# Shaping an antibody against UPF0102 protein ASU35_07420

Our target is the bacterial UPF0102 protein ASU35_07420: MNTRKIGKEKEESALCYLSEHGYKILEQNFYTRYGEIDLIGKEDSYLVFIEVKYRSTSKNGVPEAAVTLQKQRKIIRAARYYLYKKGLPEDTPVRFDVLSVLGKEYRLIKNAFEIGG

We start from this antibody Fv, with its heavy (H:) and light (L:) chains each numbered sequentially: VH: QVQLQQSGPRLVRPSQTLSLTCAISGDSISSERTFWSWIRQSPSRGLEWLGRTVVGGSPRNDYAVSVKSRITVNPDTSRNQFTLQLNSVTPEDTALYYCARERRSDGRSSNYYFDYWGQGTLVTVSS VL: QSALTQPASVSGSPGQSITISCTGTSSDVEDDYDVNWYQQHPDKAPKVLLYENSKRPSGVSSRFSGSKSGNTASLTISGLQAEDQADYHCSSTVKGLALVFGGGTKLTVL

A model of the two together, with the target as the first chain:
Amino acid sequence: MNTRKIGKEKEESALCYLSEHGYKILEQNFYTRYGEIDLIGKEDSYLVFIEVKYRSTSKNGVPEAAVTLQKQRKIIRAARYYLYKKGLPEDTPVRFDVLSVLGKEYRLIKNAFEIGG
Amino acid sequence: QVQLQQSGPRLVRPSQTLSLTCAISGDSISSERTFWSWIRQSPSRGLEWLGRTVVGGSPRNDYAVSVKSRITVNPDTSRNQFTLQLNSVTPEDTALYYCARERRSDGRSSNYYFDYWGQGTLVTVSS
Amino acid sequence: QSALTQPASVSGSPGQSITISCTGTSSDVEDDYDVNWYQQHPDKAPKVLLYENSKRPSGVSSRFSGSKSGNTASLTISGLQAEDQADYHCSSTVKGLALVFGGGTKLTVL
Repeated sequence: MNTRKIGKEKEESALCYLSEHGYKILEQNFYTRYGEIDLIGKEDSYLVFIEVKYRSTSKNGVPEAAVTLQKQRKIIRAARYYLYKKGLPEDTPVRFDVLSVLGKEYRLIKNAFEIGG
Repeated sequence: QVQLQQSGPRLVRPSQTLSLTCAISGDSISSERTFWSWIRQSPSRGLEWLGRTVVGGSPRNDYAVSVKSRITVNPDTSRNQFTLQLNSVTPEDTALYYCARERRSDGRSSNYYFDYWGQGTLVTVSS
Repeated sequence: QSALTQPASVSGSPGQSITISCTGTSSDVEDDYDVNWYQQHPDKAPKVLLYENSKRPSGVSSRFSGSKSGNTASLTISGLQAEDQADYHCSSTVKGLALVFGGGTKLTVL
């Protein structure tokens, strides 16, 4: 089983779900030396950085609880680089969302974590 | 086996454009989590990172501030290669130029390092 | 002048341990911006020795170790051998997202 192929198919499914739910996706797989961001988009006047999280069970609460503090810091740093690269102000309205995927079921957690912690 | 093969002129006159090509074999320029860089080396400045192109994922170029106004790094996905163009060169641009792949070590690390380098091209800028 | 400062040269005898420093001169080397180390023999391209301050890629001897404290990273070579005679370069990301190298350190094995 090709891990790269499975990852690509999962991200394409996430794109479809988000588009159907009012997101305009701008970029995918934004890689930096600081970290990476799965999806970057716009929703409700926010610039949104989206982590796509795949789960094997629905037993344990909210998906954002599975995004470690270390991972959150890496996403935030990559987001700051994105703002810098695009020439956007540091006070640009941003949001960090998590899209939890369990099989074919999607759960969207808006504002899952913040820059201040 | 990944190999980076460099080509291009070794002598360039002042005010002209330095142009080098790096051909990739054993990997794709579009590989995820992979950056393609140009680095030069001279006795006076040591190793100097010039810039990179990122093709896999969200494409972009990043350039060192010192050369930002003069540099272009272009990917060519159909030929699996990338080029360096450095405009308006002076004798201070004389150096040994390398292309290099910058990649994560094992997919678990968030840190990147240069794991494969081209053979190097000594470019002299002289009248 | 580089944002990363290394001593120009160090020397040691076979069997000794030596340490090469890499210090951020503008306070740009932060805990979250890791340092990599490269070894370069004459007429060869650099080869990575350490990444993320202290991690060794496959095939690099455990005689090479690293640490970072504040804005100073250190490369330590234990059990010094003749083939360790080379140039050593540190690198990191500094403010403005630039990748920089230190000035390099020539290690002479006496």

Every structure and outcome here comes from computation, and none has been measured in an experiment.

## CDR-L3 and the target's tyrosines

Our first candidate is H:S30T/L:G96Y/L:L97M. Its predicted affinity, set against the starting design, comes out ahead. L:G96 only grazes target Y84, whereas the tyrosine rests against Y81 and Y84 and hydrogen-bonds to Y34 through its backbone. The methionine keeps leucine's contacts with target Y34 and Y81, reaches T32 and R33, and adds its own backbone bond to Y34. H:30 makes no lasting contact either way, so fuller packing by CDR-L3 is the likely explanation. This becomes the current lead.

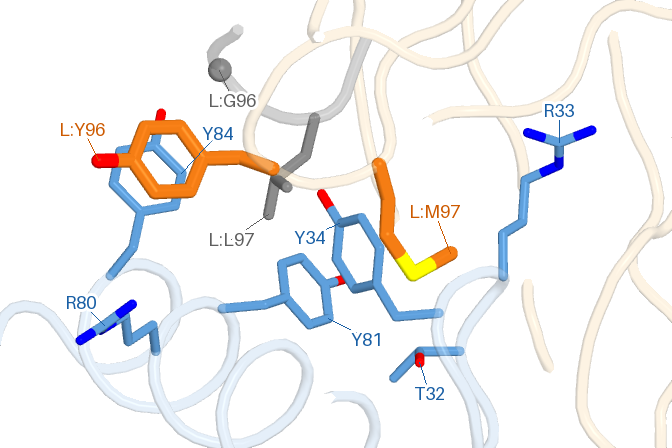
L:L97M and L:G96Y, with old side chains gray, new ones orange, and target residues including Y34, Y81 and Y84 blue. Each close-up shows one of several predicted models, with close polar atoms joined by dashes; the description keeps to bonds found in a majority of the models.

## CDR-H2 and the target's strand

Next we try H:S58Q/L:Y33F/L:Y96L. The predicted outcome is a large loss of affinity. In the current lead, H:S58 hydrogen-bonds to target E27 and pairs its backbone with Q28 and N29. L:Y33 lies against target Y34 and R77, and L:Y96 against Y81 and Y84. The variant cannot be placed reliably, so we cannot see which of these suffers.

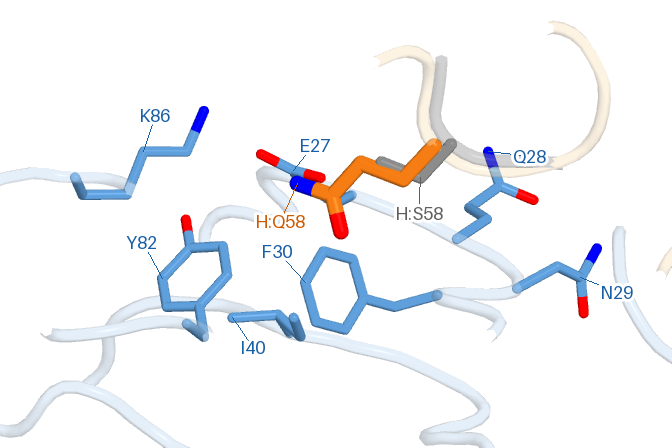
H:S58Q, overlaid on the earlier design's pose, near target E27, Q28, N29 and F30.

The H:S58H/H:R60E/L:D32E change is predicted to hurt binding. The pose shifts, and histidine keeps only serine's contact with target F30. H:R60 lies against target F30 and Y81 and bonds to Y81 and the Y31 backbone, while the shorter glutamate merely brushes Y81 and K85. L:32 trades its salt bridge with target R77 for a backbone hydrogen bond. New heavy-chain contacts with target Y31 and R33 apparently fail to compensate.

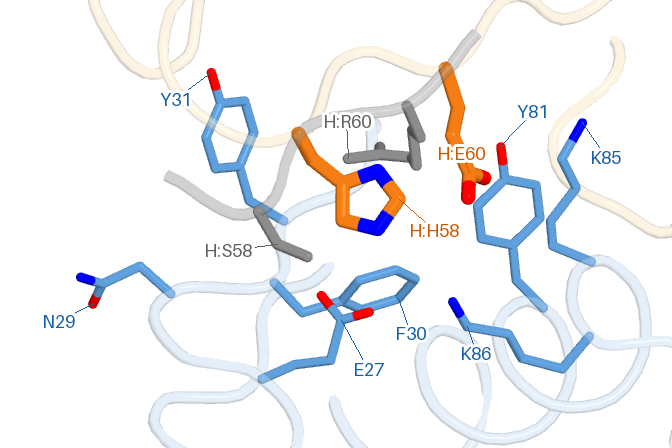
H:S58H and H:R60E beside target E27, F30, Y31, Y81 and K85.

## The heavy chain around target F30 to R33

For this binder, H:F35N/H:N61I/H:N111M/H:Y112P is expected to hinder binding severely. No dependable pose emerges, so we reason from the current lead. There, H:F35 covers target Y31, T32 and R33, the H:N61 backbone bonds to K85, and H:N111 skims R33. H:Y112 holds target R33 through packing and a backbone hydrogen bond. Losing both aromatic rings could be costly, and proline may also distort the backbone.

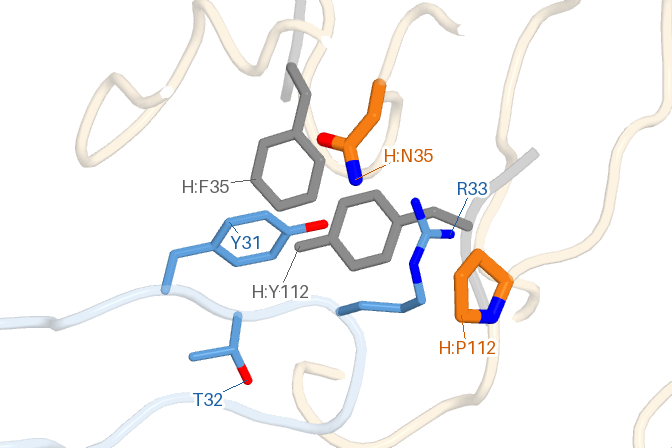
H:F35N and H:Y112P with target Y31, T32 and R33.

Now take H:R60Y/H:R104K/H:N111Y/L:D34T. Its modelled affinity comes out ahead of the current lead's. Tyrosine at H:60 preserves the contacts with target F30 and Y81 and the bond to the Y31 backbone, and it also leans on K85. H:K104 forms a salt bridge with target E36, which arginine makes in the starting design but not steadily after the first replacements. Neither H:Y111 nor L:T34 has a stable contact. We cannot divide the credit, and all four are carried forward.

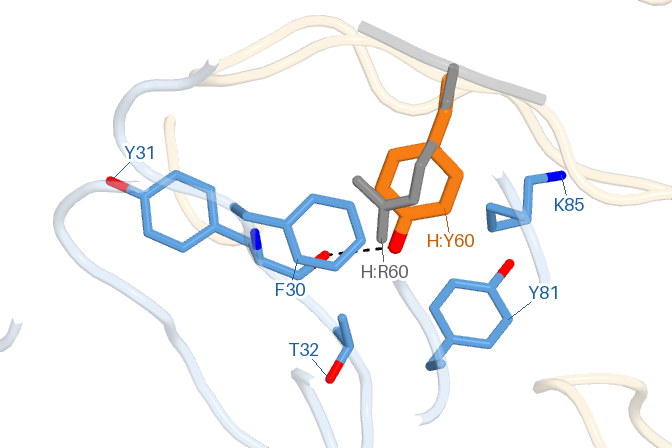
H:R60Y among target F30, Y31, Y81 and K85.

With H:Y60R/L:Y96G, two positions return to their starting residues. The prediction is a large loss of affinity. Arginine still bonds to the target Y31 backbone but lacks the ring's packing, and glycine gives up the bond to Y34 and most of the contact with Y84. Elsewhere, H:Y112 loses its bond to target R33, and L:E30 lets go of Y34 and R77. One or both tyrosines may therefore steady the wider interface.

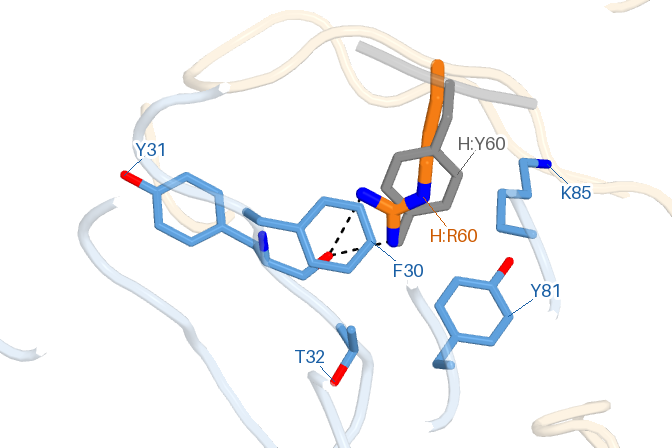
H:Y60R with target F30, Y31, Y81 and K85.

The H:Y60F/H:R108S/L:T93R change is computed to hurt binding badly. Phenylalanine still sits among the target's aromatic residues but has no hydroxyl, and the bond to the Y31 backbone disappears. L:93 exchanges a hydrogen bond to target R33 for contact with Y34, bringing a positive charge close to R77. The L:E30 salt bridge to R77 and the H:Y112 bond to R33 also go. Since H:R108 hardly reaches target K74, the missing hydroxyl and charge repulsion are the likelier causes.

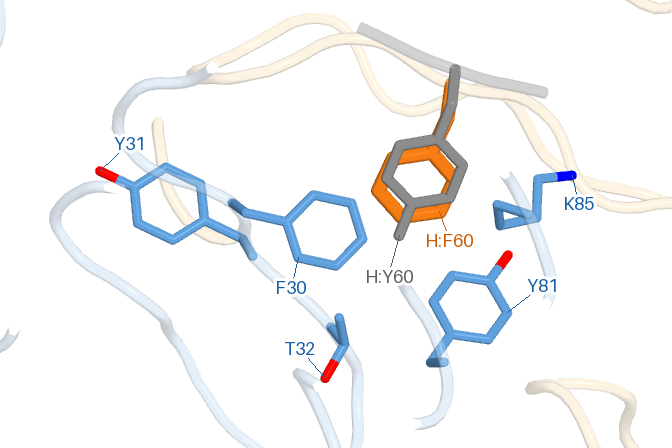
H:Y60F near target F30, Y31, T32 and Y81.

## The contacts at target E27 to F30

For this binder, H:S58F/L:T93Q/L:Y96V/L:L99Q is predicted to hinder binding greatly. The current lead uses H:S58 on the target's strand, L:T93 and L:L99 at target R33, and L:Y96 at Y34 and Y84. Disturbing these patches together may be too much, but the variant yields no trustworthy structure to check.

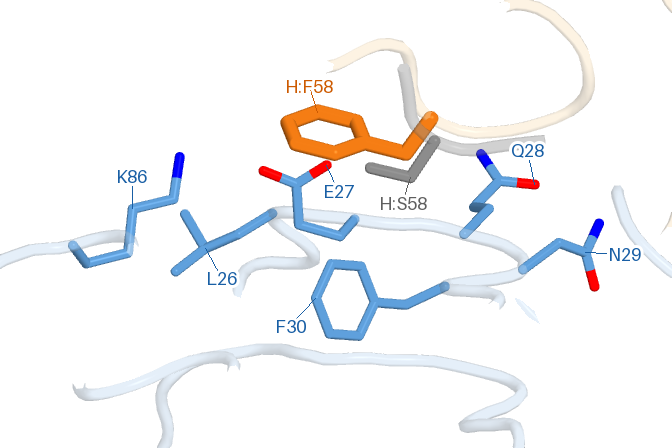
H:S58F, superimposed on the earlier design's pose, beside target E27, Q28, N29 and F30.

The computed affinity of H:S58Y/H:Y60L comes out far behind that of the current lead. Its placement is uncertain too. Leucine cannot supply tyrosine's side-chain bond to the target Y31 backbone, or a flat ring against F30 and Y81. Meanwhile, a tyrosine at H:58 might upset the backbone pairing with target Q28 and N29.

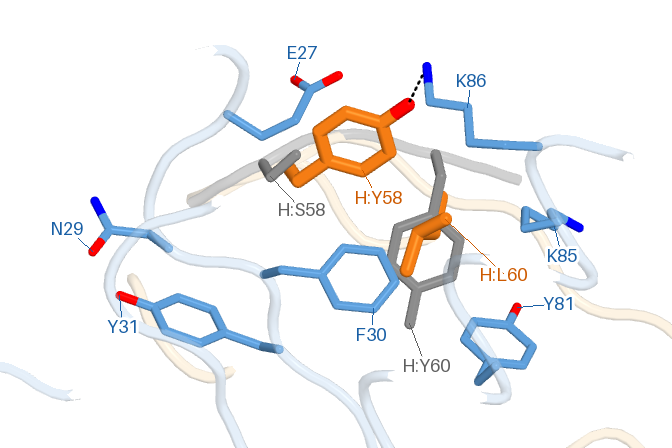
H:S58Y and H:Y60L with target E27, F30, Y31 and Y81.

## CDR-H3 and its surroundings

We turn to H:R103T/H:S105G. The predicted outcome is a gain of affinity. Neither position touches the target steadily, before or after, so the contacts do not explain this. The two flank H:K104 and might alter how its loop sits, though that is conjecture. Both replacements join the current lead.

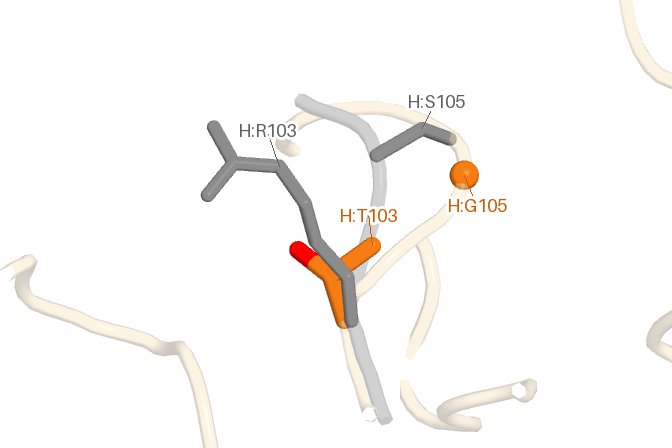
H:R103T and H:S105G, with no target residue near enough to draw.

The H:E32V/H:K104E/H:R108Q/L:M97I change is expected to hurt binding. Valine stays against target Y31 but loses the hydrogen bond. Glutamate at H:104 finds a salt bridge with target R4, yet now faces E36 with a like charge. Branched isoleucine keeps the backbone bond to target Y34 and meets Y84, but abandons methionine's packing across T32, R33, Y34 and Y81. H:108 remains marginal, and any of the other three could account for the loss.

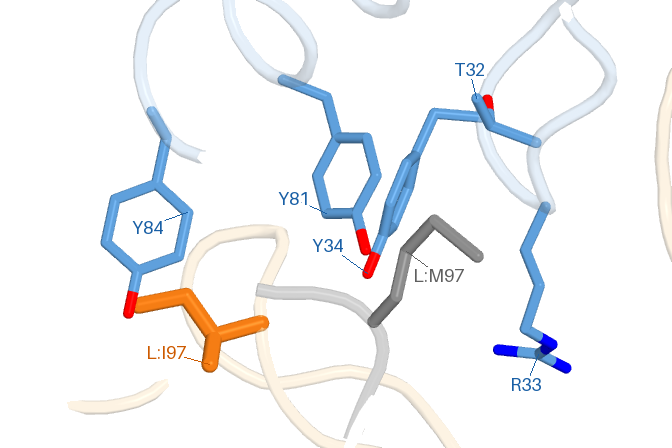
L:M97I among target T32, R33, Y34, Y81 and Y84.

## Both chains along target E27 to Y34

For this binder, H:N61L/L:K95D/L:Y96R/L:L99Y strongly hinders predicted binding. In the current lead, H:N61 bonds through its backbone to target K85, L:K95 brushes Y34, L:Y96 rests on Y84, and L:L99 touches R33. Arginine may be unwelcome beside the target's positively charged helix, and tyrosine may crowd R33. Without a reliable pose, these remain guesses.

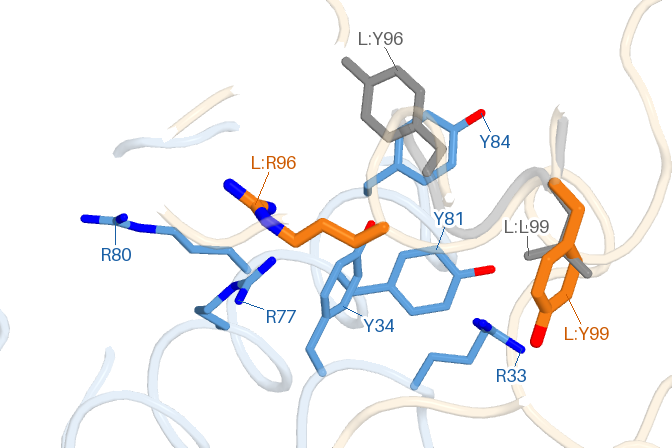
L:Y96R and L:L99Y, overlaid on the earlier design's pose, near target R33, Y34, R77, R80 and Y84.

Set against the current lead, H:F35Q/L:V94I comes out far behind in modelled affinity. We get no convincing arrangement of the complex. L:V94 scarcely meets target Y34, whereas H:F35 spreads over Y31, T32 and R33. Exchanging that ring for a flexible polar chain is the more plausible cause, although it is not tested alone.

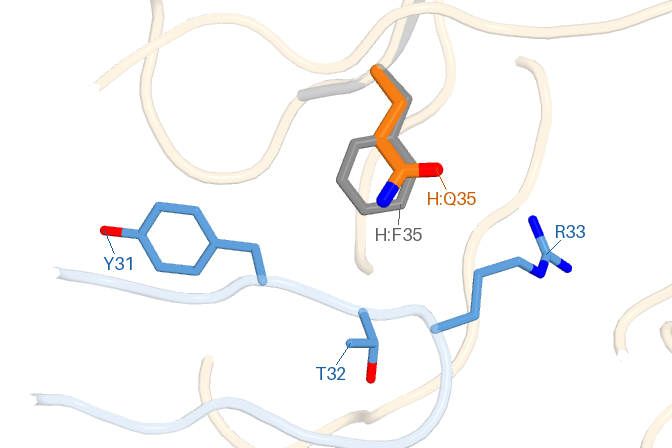
H:F35Q, placed on the earlier design's pose, with target Y31, T32 and R33.

Consider H:G56Y/H:S58H. The prediction is a large loss of affinity. H:G56 lies just within reach of target Y31, close to where H:S58 pairs with the strand. Larger residues could crowd this stretch, or the loop may need glycine's backbone freedom. The variant's pose is too uncertain to tell us.

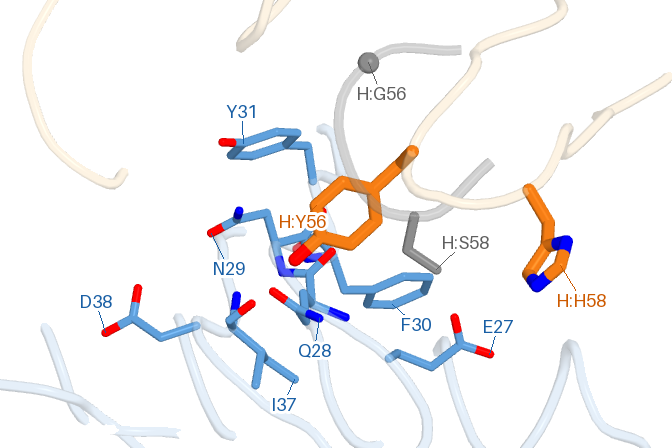
H:S58H and H:G56Y, superimposed on the earlier design's pose, along target E27 to Y31.

The H:F35W/H:G56L/H:Y112Q change is predicted to hurt binding greatly. Again, only the old contacts can guide us. Tryptophan is aromatic but may be too large for phenylalanine's place over target Y31 to R33. Glutamine removes the ring beside target R33, and leucine adds bulk near Y31.

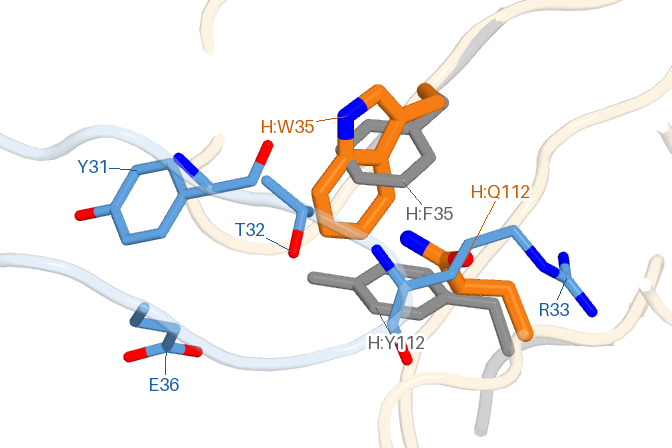
H:F35W and H:Y112Q, set on the earlier design's pose, with target Y31, T32, R33 and E36.

For this binder, H:S58H/L:M97H is computed to hinder binding. Yet H:H58 keeps all of serine's contacts, so the target's strand can accommodate a larger residue. L:H97 likewise retains methionine's contacts and adds a hydrogen bond to the target R33 backbone. The contacts leave the loss unexplained, although burying a more polar side chain could carry a cost.

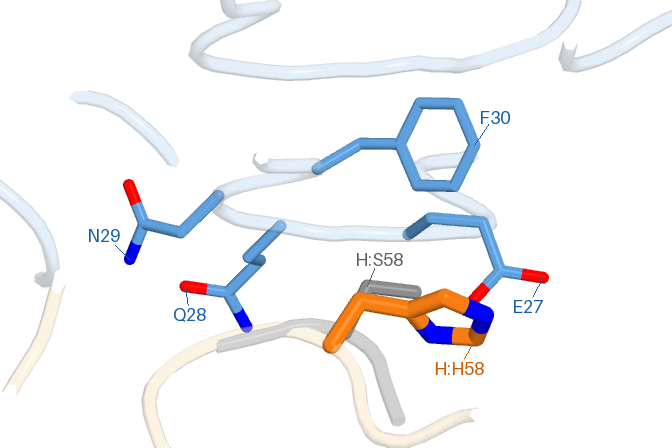
H:S58H beside target E27, Q28, N29 and F30.

The expected affinity of H:F35M/H:Y111F/L:Y96F comes out behind the current lead's. Methionine holds target T32 and R33 but loses Y31. Phenylalanine at L:96 stays against target Y84 while the bond to Y34 disappears. That bond comes from the binder's backbone, so any effect of the missing hydroxyl is presumably indirect. H:111 has little contact to lose, which points toward the other two replacements.

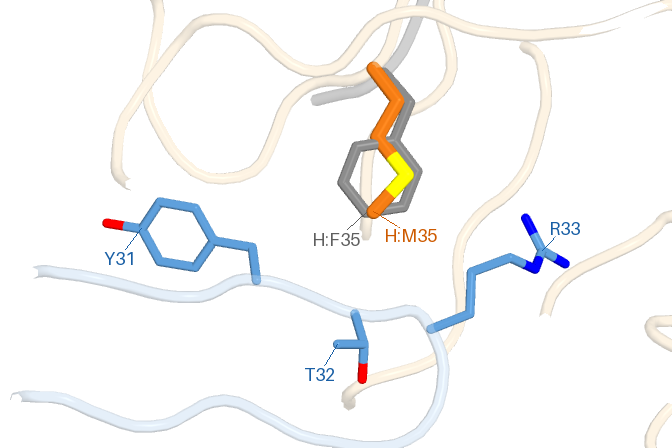
H:F35M with target Y31, T32 and R33.

## The whole interface

The best design combines H:S30T/H:R60Y/H:R103T/H:R104K/H:S105G/H:N111Y with L:D34T/L:G96Y/L:L97M, and its predicted binding is far better than that of our starting design.

Here is its sequence: VH: QVQLQQSGPRLVRPSQTLSLTCAISGDSITSERTFWSWIRQSPSRGLEWLGRTVVGGSPYNDYAVSVKSRITVNPDTSRNQFTLQLNSVTPEDTALYYCARETKGDGRSSYYYFDYWGQGTLVTVSS VL: QSALTQPASVSGSPGQSITISCTGTSSDVEDDYTVNWYQQHPDKAPKVLLYENSKRPSGVSSRFSGSKSGNTASLTISGLQAEDQADYHCSSTVKYMALVFGGGTKLTVL

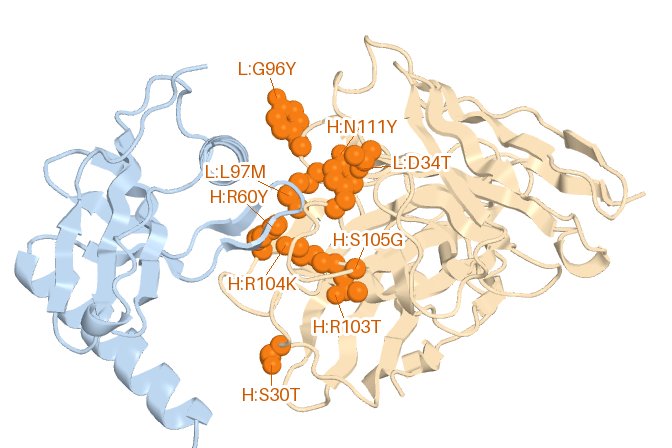
The final complex, with the target pale blue, the binder pale orange, and side chains that differ from the start as orange spheres.

So what does this target want? Because the replacements come in groups, our reading of each position is an inference. The predictions favor broad packing over the target's F30 to Y34 stretch and its helical Y81 and Y84. That means phenylalanine at H:35, flexible methionine at L:97, and tyrosines at H:60, H:112 and L:96, with H:Y60 supplying both a ring and a hydrogen bond.

Around that core, they favor serine at H:58 for the strand pairing, glycine at H:56, threonine at L:93 beside target R33, and glutamate at H:32 bonding to target Y31. They also favor complementary charges: H:R33 and H:K104 at target E36, H:E102 at target R33, H:D62 at target K85, and L:E30 at target R77.

The predictions argue against stripping out the aromatic rings, adding bulk at H:56 or H:58, putting a branched or polar residue at L:97, and introducing like charges beside target E36 or R77.